Designing a minibinder against a DUF3303 protein

The target is a DUF3303 domain-containing protein from Chloroflexota, possibly just one domain of it: MLFHVTTQHSWETCRGRMREGLDPHSQPPSEMYRWVEGNNDVKVLCAWEHPSAQRYYAIVEADEYESVVELFNPRMRLMWVGDIDILPVDDIVSRRKDSGDWGQ

The starting binder has 77 residues: GEEAFTEEEREELRELLEELKKRGDVEKAELRFDGDRVRIFVDYEDGSRMIVRASAASLSVDSVKRIIRALFRRRRR

The binder's third strand pairs with the target's backbone from Gly82 to Ile86. Its second helix rests against the target's Tyr65, Glu66, Val69 and Glu70, near a target loop carrying Pro74 and Arg75.

All structures and outcomes here come from computer prediction, not experiment. Each round mutates the binder and compares it with the best design so far, the reference.

Round 1. What do R49Y, I67Y and R74Y do together? Arg49 pairs with the target strand and touches its Asp83, Ile67 contacts target Tyr65 and Glu66, and Arg74 sits near the like-charged target Arg75.

Prediction: The binder is far less likely to bind, by the model, and finds no reliable placement. The tyrosines may crowd the interface, but none can be singled out.

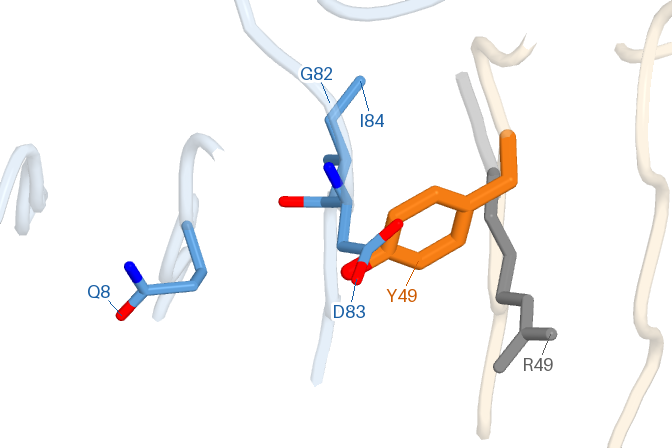
R49Y overlaid on the earlier pose near target Gly82, Asp83 and Ile84, with the old side chain gray, the new orange and the target blue. Only one of the repeated predictions is pictured each time, with dashes for its possible hydrogen bonds; a bond that most other predictions lack is treated as absent in the text.

Round 2. What about R76P, at a tail position with no lasting target contact?

Prediction: The modelled interaction gets stronger, and this becomes the reference. Proline makes no lasting contact either, though binder Asp25 gains a hydrogen bond to target Arg75. Perhaps a stiffer tail helps.

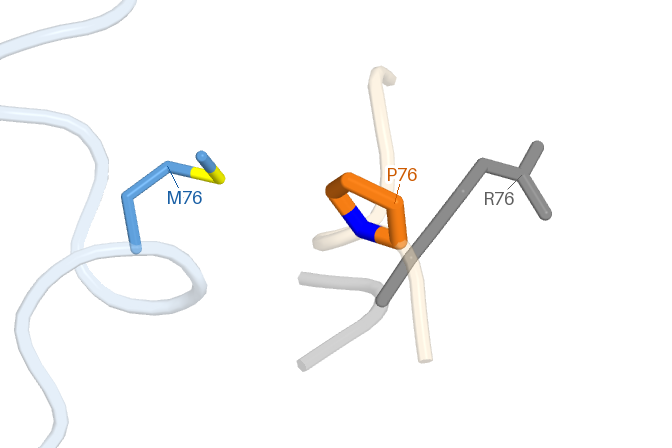
R76P beside target Met76.

Round 3. How do I51T, R53E and S55R fare? Ile51 and Arg53 both pair with the target strand and touch its Asp85, Arg53 through a salt bridge. Ser55 makes no steady contact.

Prediction: The modelled interaction weakens. The salt bridge and position 53's backbone pairing disappear, plausibly because glutamate repels target Asp85, though the mutations are not separated here.

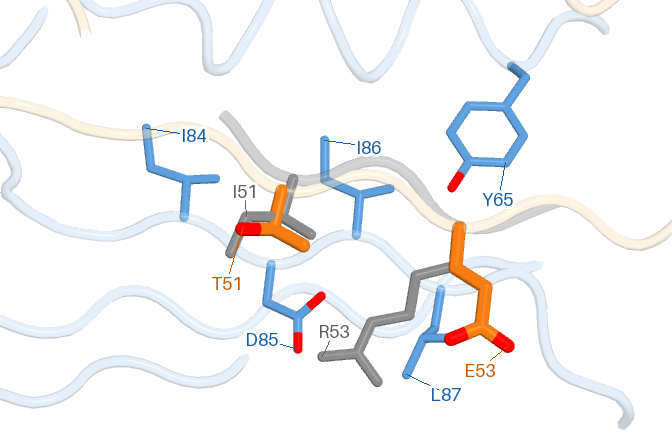
R53E and I51T with target Tyr65 and Ile84 to Leu87.

Round 4. What follows from M50I, A70P and L71M? Met50 nestles among target Val69, Phe72, Ile84 and Ile86. Ala70 lies against target Glu66, Val69 and Glu70, and Leu71 against that same valine.

Prediction: Binding becomes much less likely in the model. The binder shifts, Ile50 trades the hydrophobic patch for target Arg77, and Met71 only grazes target Val69. Proline may also strain the helix.

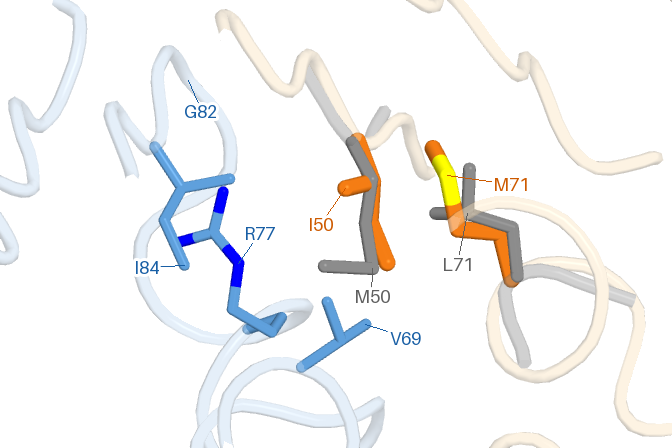
M50I and L71M near target Val69, Arg77 and Ile84, with the old binder overlaid on the new pose.

Round 5. And S48N alone? Ser48 touches target Pro74 and hydrogen-bonds to the backbone of target Trp80.

Prediction: The modelled interaction is weaker. Asn48 bonds to target Gly82 instead, while binder Met50 loses target Phe72, suggesting that the packing nearby loosens.

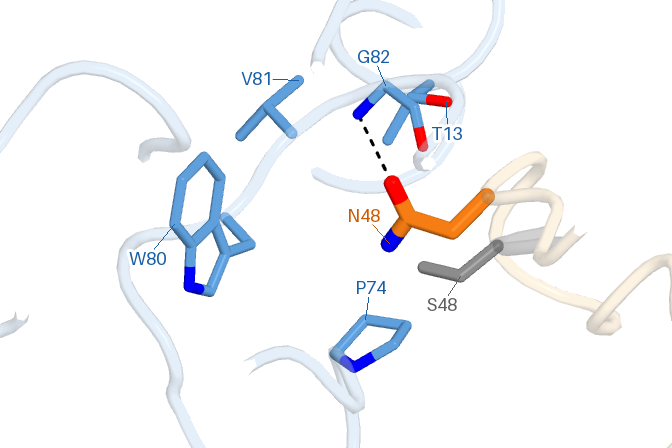
S48N among target Pro74, Trp80 and Gly82.

Round 6. What happens with R53K and A70W? Arg53 forms the salt bridge to target Asp85, and Ala70 sits against the target helix.

Prediction: Modelled binding is far weaker, with no dependable pose. Lysine keeps the charge, so tryptophan's bulk is the likelier culprit, though neither is tested alone.

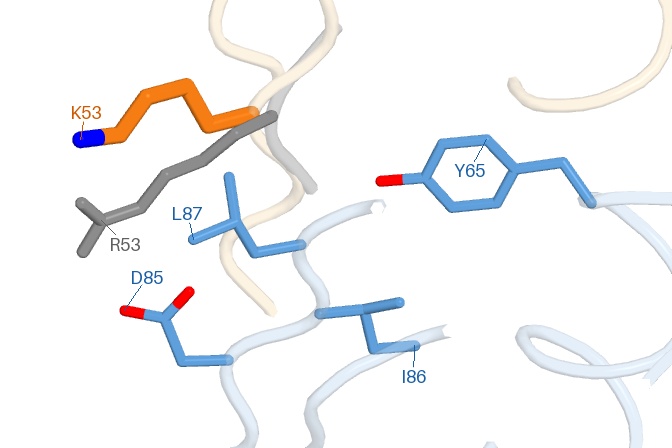
R53K overlaid on the earlier pose near target Asp85, Ile86 and Leu87.

Round 7. How about I51T with R74P? Ile51 pairs with target Ile84 and Ile86, and Arg74 neighbours target Arg75.

Prediction: The model finds this less likely to bind. Thr51 keeps the pairing, Pro74 of the binder makes no steady contact, and binder Asp25 and Leu71 lose hydrogen bonds. Removing the like charge is evidently not enough.

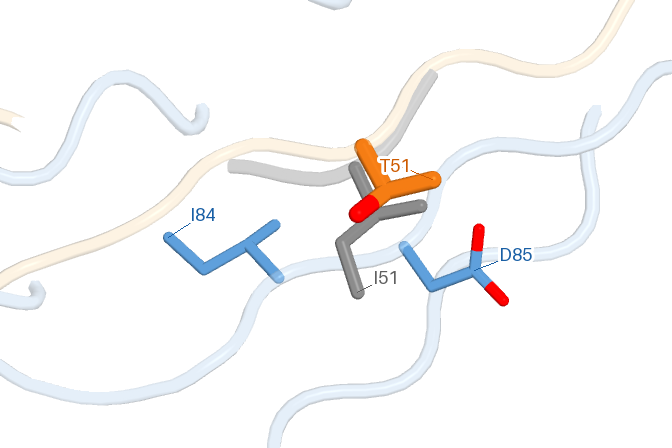
I51T beside target Ile84 and Asp85.

Round 8. What does S55R do by itself, given that Ser55 has no regular partner on the target?

Prediction: The modelled interaction is essentially unchanged, and the reference stays. The arginine finds no partner either.

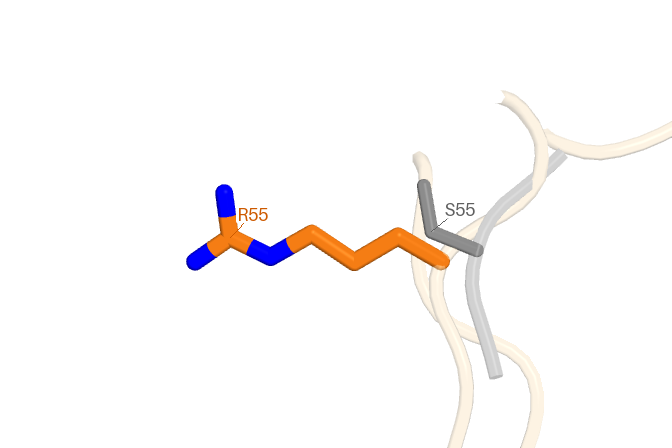
S55R, with no target residue close enough to draw.

Round 9. What about R53E alone? Besides its salt bridge, Arg53 pairs with target Ile86 and touches target Leu87 and Tyr65.

Prediction: The modelled interaction gets much weaker. Glu53 loses both the bridge and the pairing, consistent with repulsion from target Asp85 prying the strands apart.

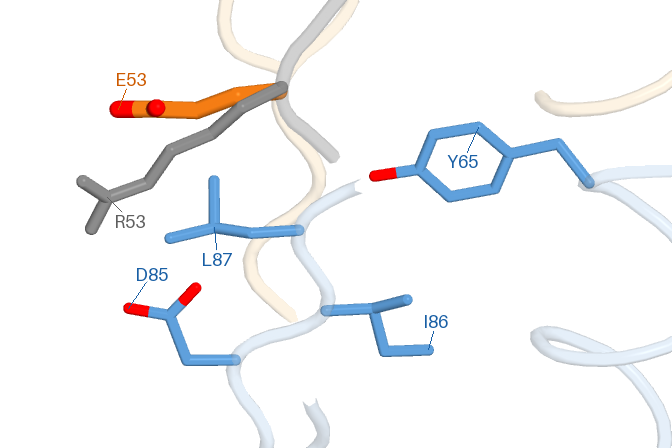
R53E with target Tyr65, Asp85, Ile86 and Leu87.

Round 10. What does A70G do? Ala70 fits against target Glu66, Val69 and Glu70.

Prediction: The design is far less likely to bind, by the model. All that packing vanishes and the binder moves. Alanine's methyl group probably seats the helix, which glycine also makes floppier.

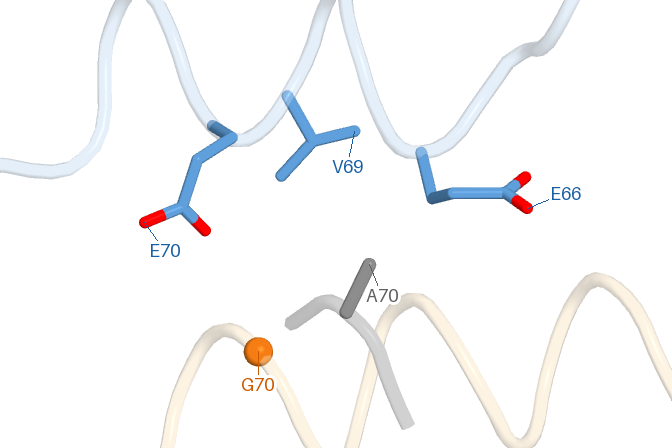
A70G facing target Glu66, Val69 and Glu70.

Round 11. How do S48N, I51T and S55R behave together? Ser48 bonds to target Trp80, Ile51 pairs with the target strand, and Ser55 is free.

Prediction: The modelled interaction strengthens, and all three enter the reference. Asn48 bonds to target Gly82, Thr51 keeps the pairing, and binder Ala54 now meets target Tyr65, which Arg55 just brushes. Neither S48N nor S55R helps alone, and the contacts don't clearly explain the joint gain.

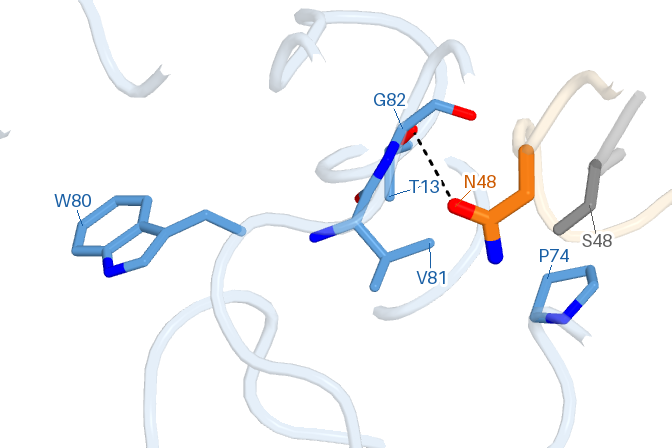
S48N with target Pro74, Trp80 and Gly82.

Round 12. What about R53Q, which replaces the arginine bridging to target Asp85 with a neutral residue?

Prediction: Modelled binding weakens. Gln53 keeps the backbone pairing but cannot form the salt bridge, suggesting that the positive charge itself matters.

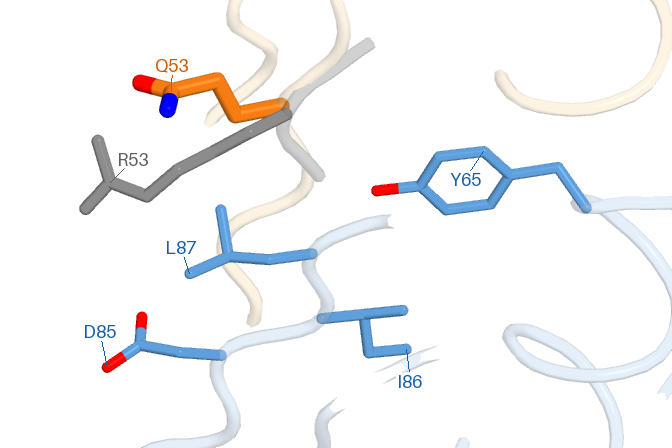
R53Q near target Tyr65, Asp85 and Ile86.

Round 13. What do D46E and S58D bring? Both lie in loops, where Asp46 only skims target Thr13 and nearby residues and Ser58 has no steady contact.

Prediction: The binder is more likely to bind, by the model, and becomes the reference. Glu46 makes a backbone hydrogen bond to target Thr13. Asp58 touches target Met1 and hydrogen-bonds to target Tyr65, while binder Arg55 gains a salt bridge to target Asp90. The interface seems to extend at both ends, with the credit undivided.

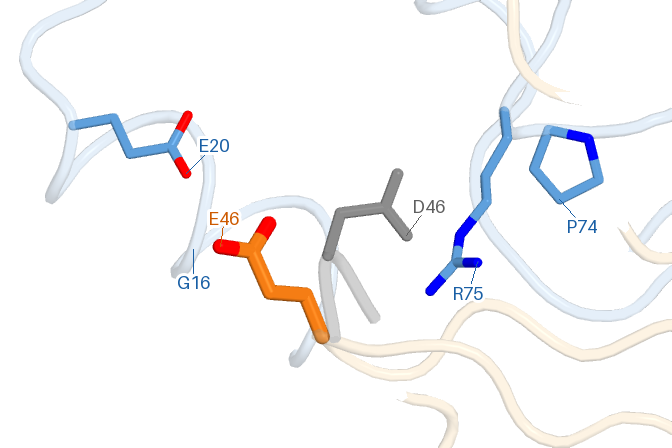
D46E near target Gly16, Glu20, Pro74 and Arg75.

Round 14. How do N48Q and R55Y fare? Asn48 bonds to target Gly82, and Arg55 contacts target Tyr65, Pro88 and Asp90.

Prediction: The modelled interaction is much weaker. Gln48 drops the hydrogen bond, Tyr55 cannot form the salt bridge, and binder Asp58 loses its contacts. Both ends of the strand appear to loosen.

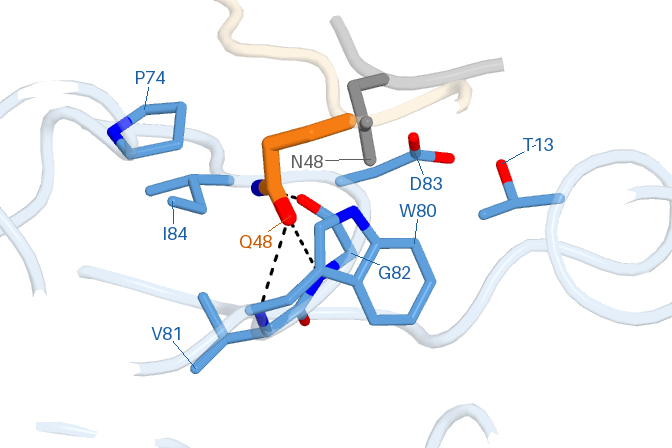
N48Q among target Pro74, Trp80 and Gly82.

Round 15. What comes of E46N, M50R and R74L? Glu46 bonds to target Thr13, Met50 fills the hydrophobic patch, and Arg74 touches target Arg75.

Prediction: Binding is far less likely in the model. Asn46 and Leu74 lose their predecessors' contacts. Arg50 bonds to the target backbone but leaves its Val69 and Ile86, and burying a charge there is probably costly.

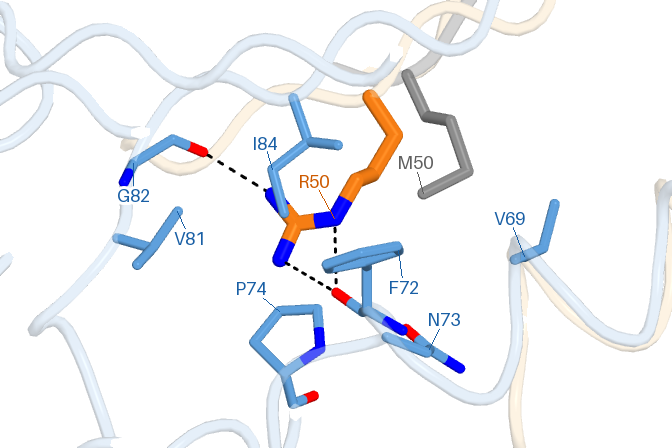
M50R among target Val69, Phe72, Gly82 and Ile84.

Round 16. What about N48E and R55E? Asn48 holds target Gly82, and Arg55 bridges to target Asp90.

Prediction: The modelled interaction weakens sharply. Glu48 swaps its contacts for target Val81 and a salt bridge to target Arg15, while binder Glu55 and Asp58 disengage. Repulsion from target Asp90 may contribute.

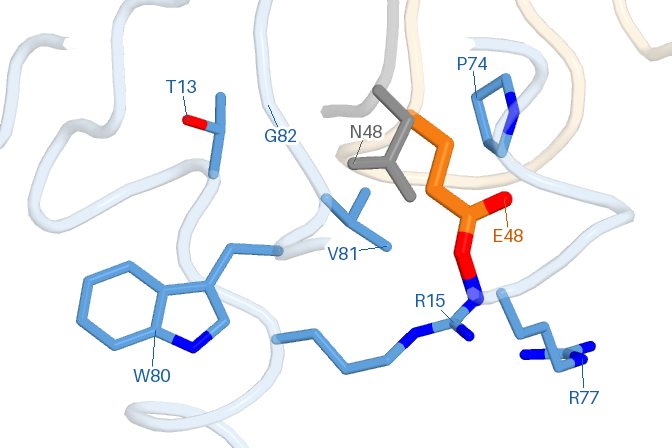
N48E near target Arg15, Val81 and Gly82.

Round 17. What do E46S and L59F do? Glu46 bonds to target Thr13, and Leu59 rests on target Tyr65.

Prediction: This design is less likely to bind, by the model. Phe59 adds target Met1 and Pro88, but Ser46 loses the hydrogen bond and binder Ala54 leaves target Tyr65. The new contacts apparently don't repay the losses.

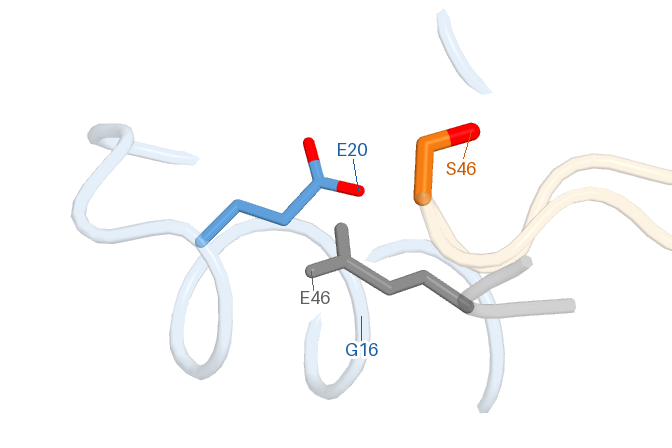
E46S near target Gly16 and Glu20.

Round 18. What happens with A54E, A70G and R74E? Ala54 touches target Tyr65, Ala70 the target's Glu66 and Val69, and Arg74 the target's Arg75.

Prediction: Modelled binding is far weaker, and no trustworthy pose emerges. A70G is damaging alone in round 10, so it may suffice to explain this.

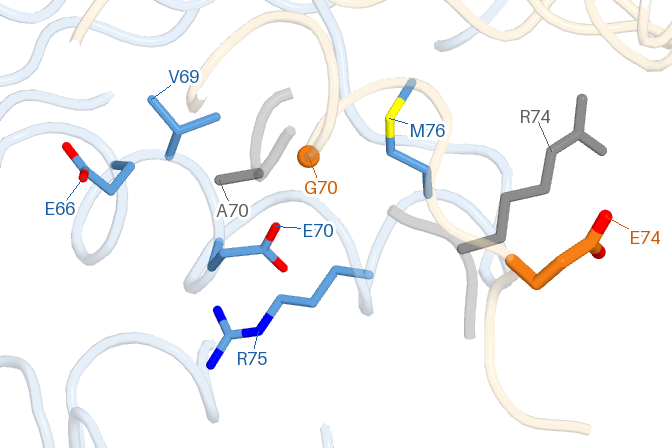
A70G and R74E with target Glu66, Val69, Glu70 and Arg75.

The best design comes from round 13 and carries D46E, S48N, I51T, S55R, S58D and R76P. Its modelled interface is confident, and it is predicted to be far more likely to bind than the start: GEEAFTEEEREELRELLEELKKRGDVEKAELRFDGDRVRIFVDYEEGNRMTVRARAADLSVDSVKRIIRALFRRRPR

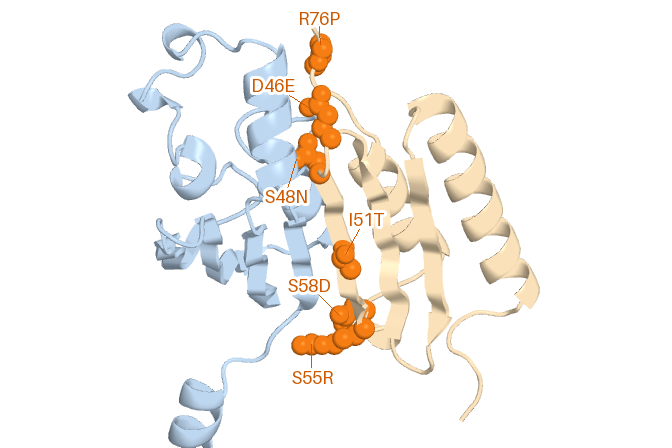
The final complex, with the target pale blue, the binder pale orange and the mutated side chains as orange spheres.

The predictions favor a binder strand paired with target Gly82, Ile84 and Ile86, with arginines at binder positions 49, 53 and 55 meeting target Asp83, Asp85 and Asp90. Position 53 has the clearest support, while 55 forms its bridge only after the loop mutations. They also favor a flexible hydrophobic methionine at binder position 50, against target Val69 and Phe72, and a small alanine at 70 against the target helix.

At the binder's edges, Glu46, Asn48 and Asp58 supply hydrogen bonds, though their benefit appears only in combinations, and proline suits position 76. The model disfavors an acidic or neutral residue at 53 and glycine at 70. Less certainly, since they come with other mutations, it argues against bulk or proline at 70, a charge at 50, and giving up Arg55 once its salt bridge has formed.